# Fitting a minibinder to the helices of a PAS domain-containing protein

A phenylalanine stands out from a long helix of the target, a PAS domain-containing protein from Pseudomonadota. To one side of its ring lies a patch of hydrophobic side chains, and to the other the helix runs on through a stretch rich in glutamine. A 93-residue minibinder lays its first and third helices along this surface. All the structures here are computed models, so every effect on binding is a prediction and not a measurement.

The target sequence: MSIDERHEELRNRAEQVVNFSPQEIKNITPEEIQRLFYDLQVYQIELQMQNDELQKTQLELSQANNRYSFIYHCLPIGIVILDHLGFIEQINHAFAKMLGVKSALLVKKHFSKFIFEEDKNIFIQRFEPIFKSPEGKFMQLRLQNDSKVSPVLIQCNVYDESDNISSDTNLKQRKIVFSITDLSGITVGQ

The starting binder: SLPHRPRVQRRIQRITRRLARVVEVLAEELIAKEKGLGSVDPETKAQLEALLKELQEMKAADYSDFSENNYNTAMLQITLLIAFIQFILMKIN

Here is the predicted structure of the unmutated complex.
Amino acid sequence: MSIDERHEELRNRAEQVVNFSPQEIKNITPEEIQRLFYDLQVYQIELQMQNDELQKTQLELSQANNRYSFIYHCLPIGIVILDHLGFIEQINHAFAKMLGVKSALLVKKHFSKFIFEEDKNIFIQRFEPIFKSPEGKFMQLRLQNDSKVSPVLIQCNVYDESDNISSDTNLKQRKIVFSITDLSGITVGQ
Amino acid sequence: SLPHRPRVQRRIQRITRRLARVVEVLAEELIAKEKGLGSVDPETKAQLEALLKELQEMKAADYSDFSENNYNTAMLQITLLIAFIQFILMKIN
């Protein structure tokens, strides 16, 4: 019997006490009264154990969330998912913040639109080789939003949830991930 | 003072242990009554009523510092004990 089925059974027994008819009250024996109380005691112990386990799980989840939140907050790494043509399909909040542009204005745009004009050719020439084999590849280029130019390091990885997808020119479901680190705050050789 | 979860749980446990002893005594008294050898002792009924009053006071306390899960667990435990005692009091009245 699963834990959920046991709790439902015990709950039903406890609710029988509350919902006894006048005939059931009249006919209940001393032994049945003792059995009902014993079942209630067992159910109270099970409730306490279930609550303690839930609290432990919630604490563990909260601690994991705090570690991930620290990483995202203190290490603002942009995440961009691109299709085979270089169009943005998905981004994280850090990338939107890095450009100072709302996420809705970035999705479905070509990634090159946000590259500094003189660096666009670097991206265009390198995209197809990177898309075919992204692991271990990187680009250092400048991103641009209006008048702000920001140097970034882009590391590339596969974003492929299916192990059977080929990189051939006719396969349109494969995607890649750019991990983007803002270099503008880095001070060299002081 | 405001309820604290370990304090509330200890109090529930103490009430449950007292109720277990009262139920044992009551079962013996009901068996004797069925055989025509006695009746339910008024002290047994008084102990049930005192436990019921204590549980009702606990149910009415302020639990604003409890998490939702701690509140639901404590309230279900208290409510089931109340319902059981009320059922027993109806049986013996």

Each design makes one or more mutations in the running best, which at first is the starting binder.

## Around the target's Gln34 and Phe37

The first design has lysine in place of Ile88, on the binder's third helix, and predicted affinity holds about level. The isoleucine rests against the target's Ile33, whereas the lysine only grazes its Gln34. The binder also shifts: its Arg5 and Val23 lose contacts, while its Gln13 and Thr16 pick up the target's Gln44 and Phe37, respectively. These changes may offset one another. The starting binder remains the running best.

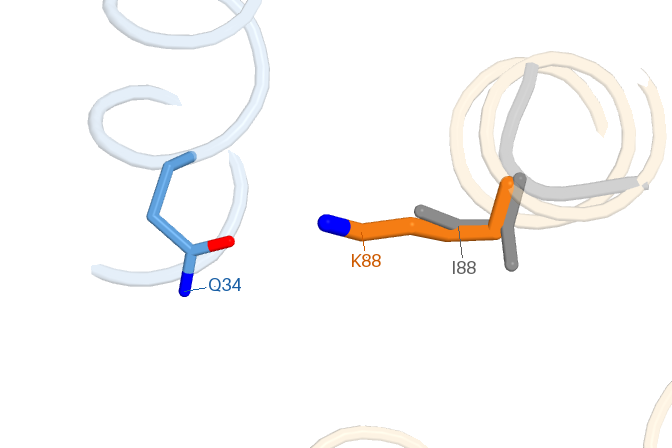
Lysine (orange) in place of Ile88 (gray) near the target's Gln34 (blue), with the old binder laid onto the new pose. These views use one predicted model apiece and draw its polar contacts as dashes; the text goes by what most predictions agree on, which may be fewer bonds.

Arginine in place of Val23, on the first helix, is predicted to impair binding severely. The valine sits against the target's Gln34, and with arginine the binder has no reliable placement on the target. A long, charged side chain probably fits badly where a compact one lies between helices.

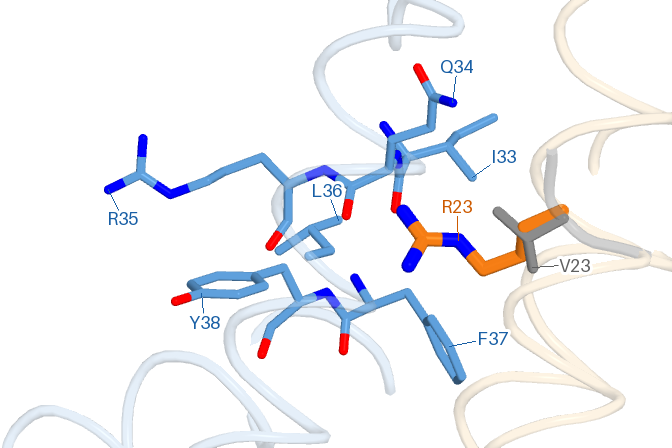
Arginine in place of Val23, laid onto the earlier pose, with the target's Ile33 through Tyr38.

The next design combines phenylalanine in place of Ala20, methionine in place of Gln77 and isoleucine in place of Ala83, and it is a far poorer predicted binder. Beforehand, the two alanines lie by the target's Phe37 and Val18, respectively, and Gln77 hydrogen-bonds to the backbone of the target's Gln44. The variant yields no trustworthy complex. Crowding at the alanine sites is plausible, but no single mutation can be blamed.

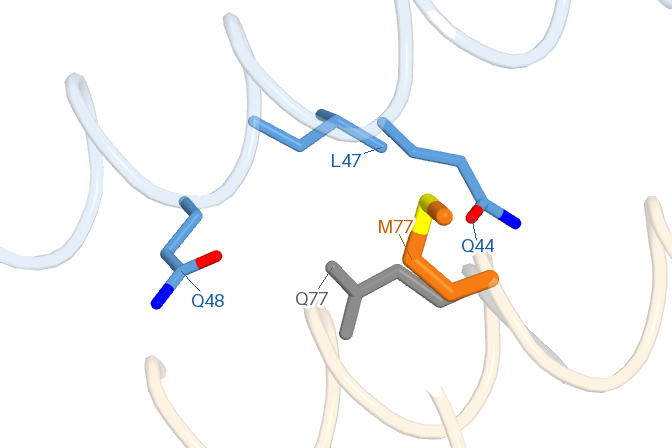
Methionine in place of Gln77, laid onto the earlier pose, with the target's Gln44, Leu47 and Gln48.

## Facing the target's Leu36 and Phe37

With leucine in place of Phe84, predicted affinity falls steeply. This ring on the binder's third helix nestles against the target's Leu36 and Phe37, and without it the binding arrangement becomes uncertain. Leucine is also hydrophobic, which suggests that the site needs the size or flat shape of the ring as well.

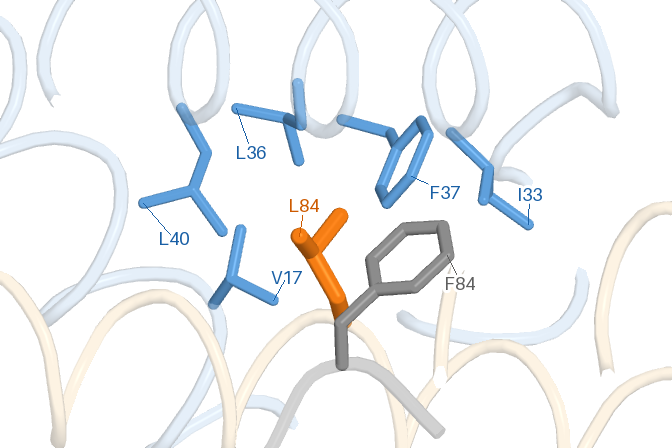
Leucine in place of Phe84, among the target's Val17, Ile33, Leu36, Phe37 and Leu40.

Isoleucine in place of Arg5, methionine in place of Leu19 and glycine in place of Phe84 together bring a large predicted loss. In the running best, Arg5 forms a salt bridge with the target's Asp52, while Leu19 and Phe84 both meet the target's Phe37. The new contacts cannot be modelled with confidence. Glycine removes the ring and tends to destabilize helices, so it is a likely cause, though the other mutations may contribute.

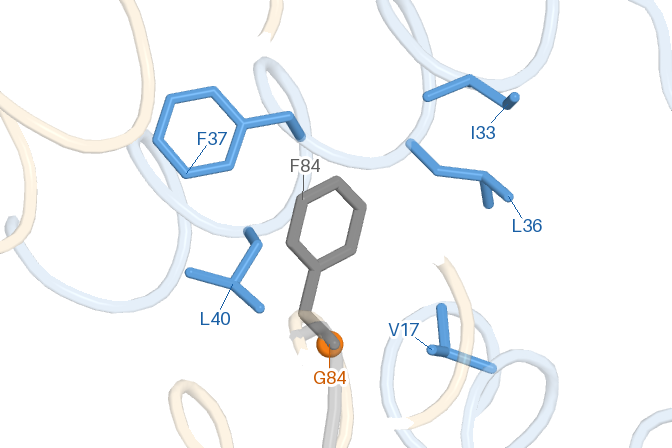
Glycine in place of Phe84, laid onto the earlier pose, near the target's Leu36, Phe37 and Leu40.

Valine in place of Phe84, on its own, makes a much poorer predicted binder. Again no convincing complex emerges. Valine is shorter than leucine and presumably cannot fill the space beside the target's Leu36 and Phe37. The running best keeps its phenylalanine.

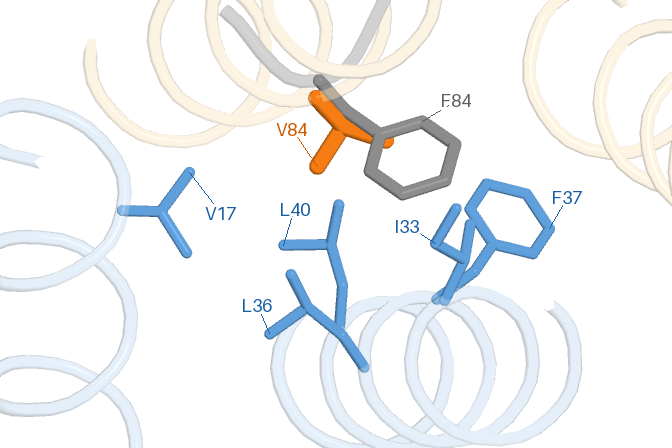
Valine in place of Phe84, with the target's Val17, Ile33, Leu36, Phe37 and Leu40.

## Along the glutamine-rich stretch

Serine in place of Gln77, on the third helix, leaves predicted binding essentially unchanged. The glutamine lies against the target's Gln44 and hydrogen-bonds to its backbone, while serine just brushes that residue and the target's Leu47. This hydrogen bond apparently adds little, perhaps because its polar groups bond about as well with water. The serine is not carried forward.

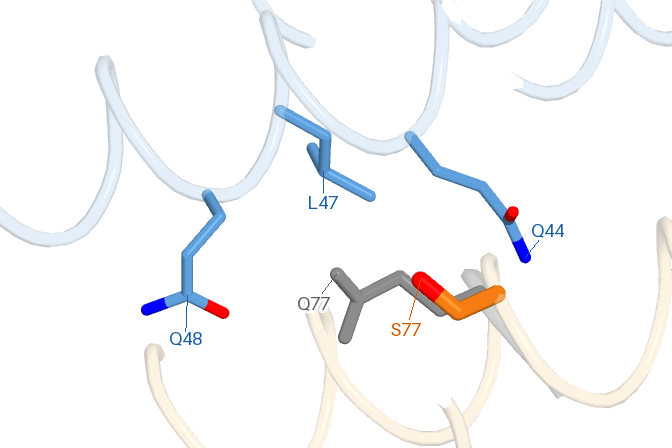
Serine in place of Gln77, beside the target's Gln44, Leu47 and Gln48.

Tyrosine in place of Arg5, near the start of the first helix, is predicted to improve binding. Arginine makes a salt bridge with the target's Asp52 and a hydrogen bond to its Gln55. Tyrosine instead leans on the target's Gln48 and hydrogen-bonds to both that residue and the nearby Asn51. A fairly rigid ring with a polar tip may suit these amides better than a flexible charge, since it offers packing and hydrogen bonding at once. This design becomes the running best.

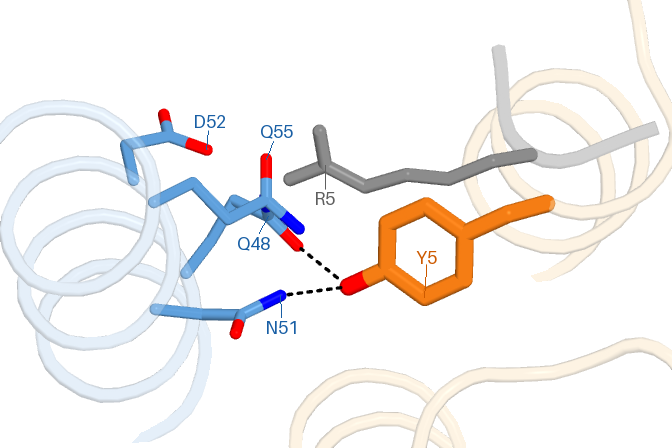
Tyrosine in place of Arg5, with the target's Gln48, Asn51, Asp52 and Gln55.

With threonine in place of Leu76, on the third helix, predicted affinity rises. Leucine reaches the target's Leu10 and Leu47, and threonine keeps only Leu47. Farther along, the binder's Phe87 gains contact with the target's Val17, while its Lys91 stops packing against the target's Ile28. The smaller side chain may let the helix settle differently, but the contacts do not clearly explain the gain. Thr76 joins Tyr5 in the running best.

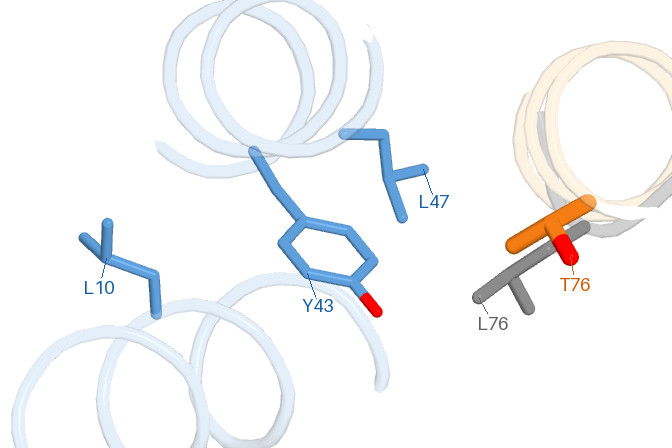
Threonine in place of Leu76, near the target's Leu10, Tyr43 and Leu47.

## From the target's Pro30 to its Gln58

Valine in place of Ala27, on the first helix, makes little difference to predicted affinity. The contact at this position moves from the target's Gln34 to its Pro30, and the binder's Val23 also loses touch with Gln34. It looks like an even trade, and the running best keeps alanine.

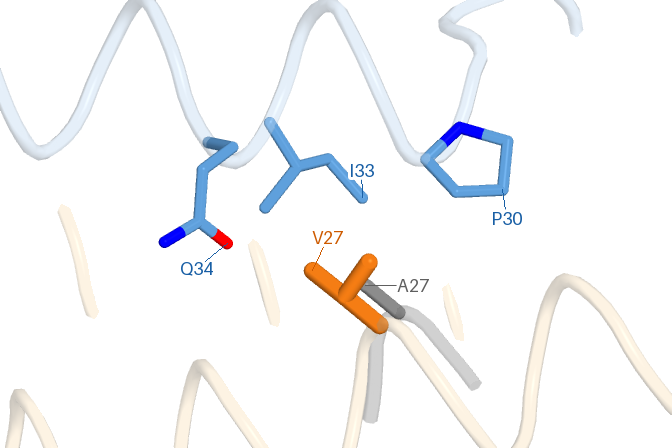
Valine in place of Ala27, beside the target's Pro30, Ile33 and Gln34.

A design with glutamate in place of Asn70, lysine in place of Leu80 and glycine in place of Ala83 shows a large predicted loss. All three sit on the third helix, where Asn70 hydrogen-bonds to the target's Asn51 and Gln55, Leu80 fits against its Glu15, Leu40 and Tyr43, and Ala83 skims its Val17 and Val18. The variant cannot be placed reliably. Disrupted hydrogen bonds, a partly buried charge and a looser helix could each contribute.

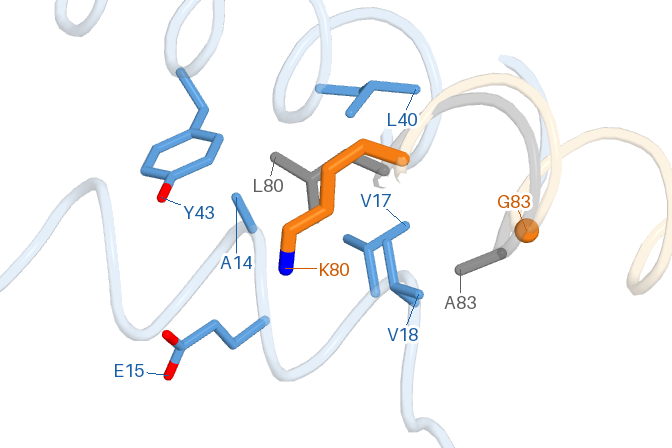
Lysine in place of Leu80 and glycine in place of Ala83, with the target's Ala14, Glu15, Val17, Val18, Leu40 and Tyr43.

Isoleucine in place of Thr73, also on the third helix, is predicted to impair binding. Threonine touches the target's Leu47 and Asn51, but isoleucine retains only Asn51. The target's Gln44 also loses its backbone hydrogen bond with the binder's Gln77 and its contact with the binder's Leu81. The extra bulk may nudge the helices apart, and Thr73 stays.

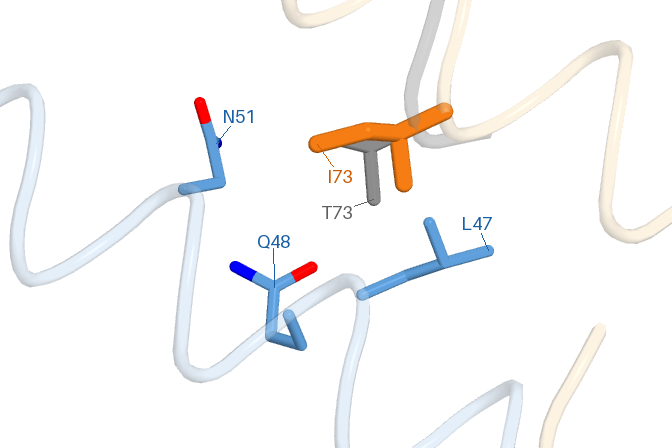
Isoleucine in place of Thr73, facing the target's Leu47, Gln48 and Asn51.

With leucine in place of Val23, glutamate in place of Asn69 and aspartate in place of Asn70, predicted affinity falls sharply. Val23 had been lying against the target's Gln34, with Asn69 at the fringe near the target's Leu54 and Asn70 bonded to the target's Asn51 and Gln55. No dependable model shows what replaces these contacts. Leucine may be too large, and aspartate lacks the hydrogen-bond donor of asparagine's side chain, but the effects cannot be separated.

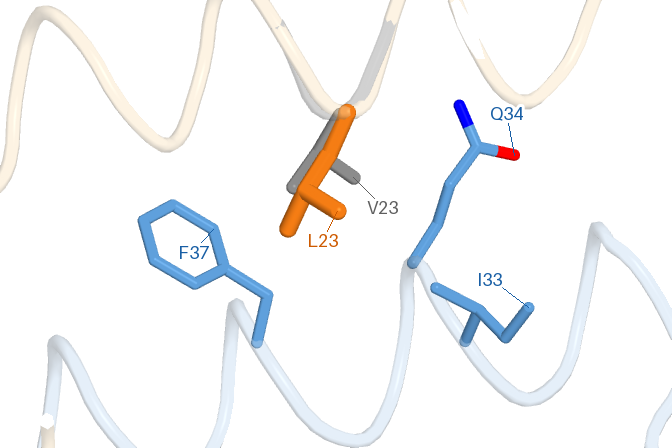
Leucine in place of Val23, laid onto the earlier pose, with the target's Ile33, Gln34 and Phe37.

Isoleucine in place of Gln9, glutamine in place of Glu24 and valine in place of Ala27, all on the first helix, give a better predicted binder. Position 9 still only grazes the target's Gln48, and position 24 gives up a faint contact with its Gln34. Val27 now fits against the target's Pro30, Ile33 and Gln34, where alanine meets only the last.

Elsewhere, the binder's Gln13 and Gln77 gain hydrogen bonds to the target's Gln48, while some contacts with the target's Gln34 and Gln44 are lost. Since Val27 alone changes little, the gain seems to need at least one of the other mutations. All three enter the running best.

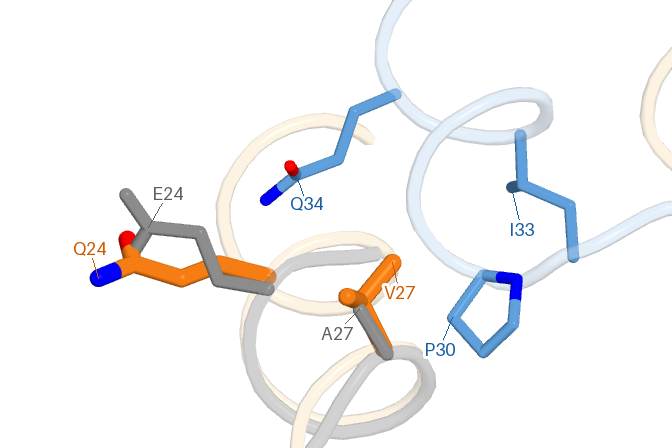
Valine in place of Ala27 and glutamine in place of Glu24, with the target's Pro30, Ile33 and Gln34.

Phenylalanine in place of Leu30, serine in place of Asn69 and asparagine in place of Gln77 are together predicted to impair binding greatly. In the running best, Leu30 rests on the target's Pro30, Asn69 makes only glancing contacts, and Gln77 spans the target's Gln44 and Gln48. How the variant would sit is unclear. The ring could crowd the proline, or the shorter amide could fall short of its partner. None of these mutations is kept.

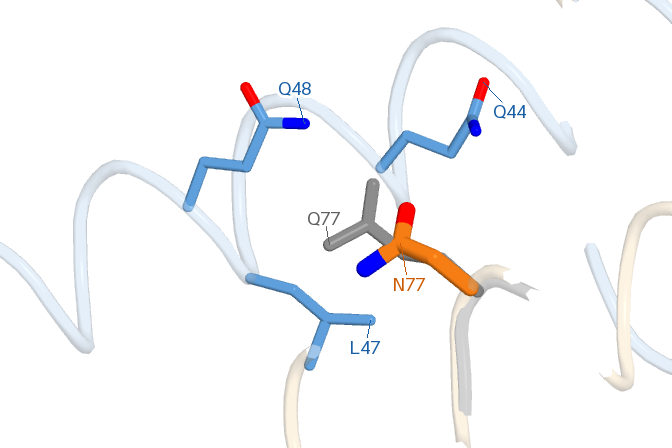
Asparagine in place of Gln77, laid onto the earlier pose, with the target's Gln44, Leu47 and Gln48.

## The end of the binder's third helix

With leucine in place of Ile88, predicted affinity stays about the same. Contact with the target's Ile33 becomes fainter, while the binder's Asn69 and Phe84 gain packing against the target's Leu54 and Val17, respectively. Together with the earlier lysine, this suggests a tolerant position. The running best retains Ile88.

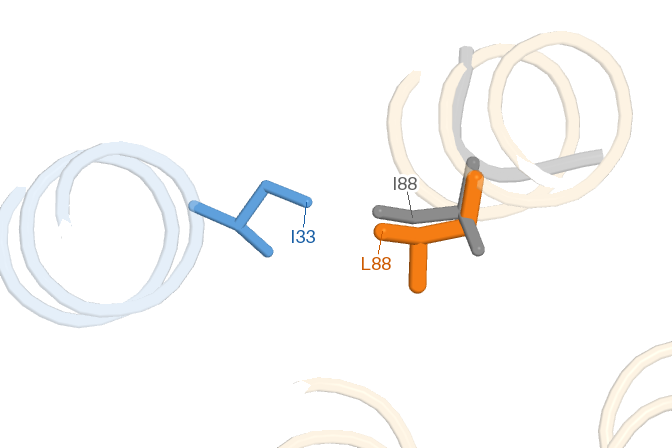
Leucine in place of Ile88, next to the target's Ile33.

Alanine in place of Pro3, methionine in place of Phe87 and glutamate in place of Met90 produce no clear predicted gain or loss. Position 3, in a loop, has no lasting contact with the target either way. Met87 keeps the ring's contacts with the target's Val17, Ile25 and Ile28 but loses its Phe20, Ile33 and Leu36, and Glu90 still lies against the target's Ile25. New packing by the binder's Phe84 and Lys91 may compensate, although its Val27 and Leu80 give up some. The running best is unchanged.

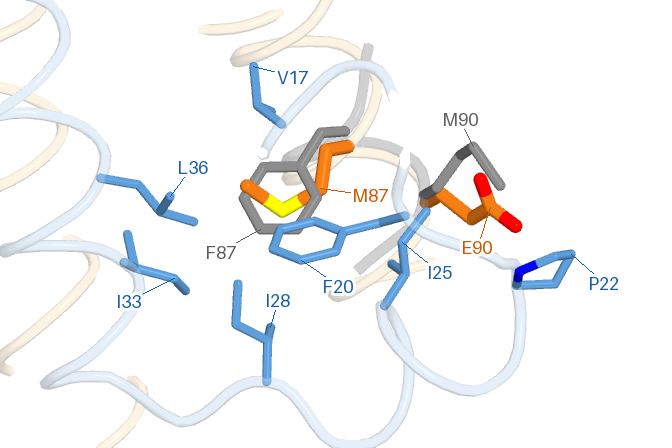
Methionine in place of Phe87 and glutamate in place of Met90, with target residues including Val17, Phe20, Ile25 and Ile28.

## The interface as a whole

The best design overall has this sequence: SLPHYPRVIRRIQRITRRLARVVQVLVEELIAKEKGLGSVDPETKAQLEALLKELQEMKAADYSDFSENNYNTAMTQITLLIAFIQFILMKIN

It carries Tyr5, Ile9, Gln24, Val27 and Thr76, and it is a far better predicted binder than the starting design.

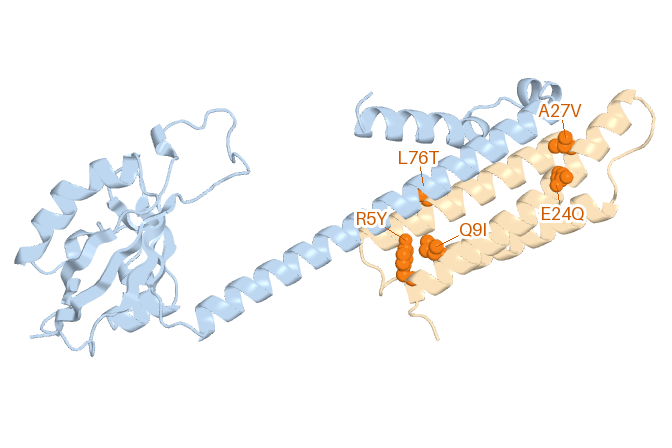
The final complex, with the target in pale blue, the binder in pale orange and the side chains that differ from the start as orange spheres.

At the hydrophobic end of the site, the predictions favor phenylalanine at binder position 84, against the target's Leu36, Phe37 and Leu40. On the binder's first helix, compact Ala20 and Val23 join Leu19 around the target's Phe37, and Val27 and Leu30 cover its Pro30. The binder's Leu80 and Phe87 extend the packing along the third helix, although positions 87, 88 and 90 appear to allow some variety.

Along the glutamine-rich stretch, the predictions favor neutral, polar side chains. The binder's Tyr5 and Asn70 hydrogen-bond to the target's Asn51, its Gln13 and Gln77 to the target's Gln48, and small threonines at binder positions 73 and 76 sit against the target's Leu47.

The clearest things to avoid are a smaller aliphatic residue at position 84, arginine at 23, and the bulkier isoleucine at 73 or leucine at 76. Acidic residues at 70, lysine at 80 and phenylalanine at 20 or 30 also call for caution, though their predicted losses come only in combination with other mutations.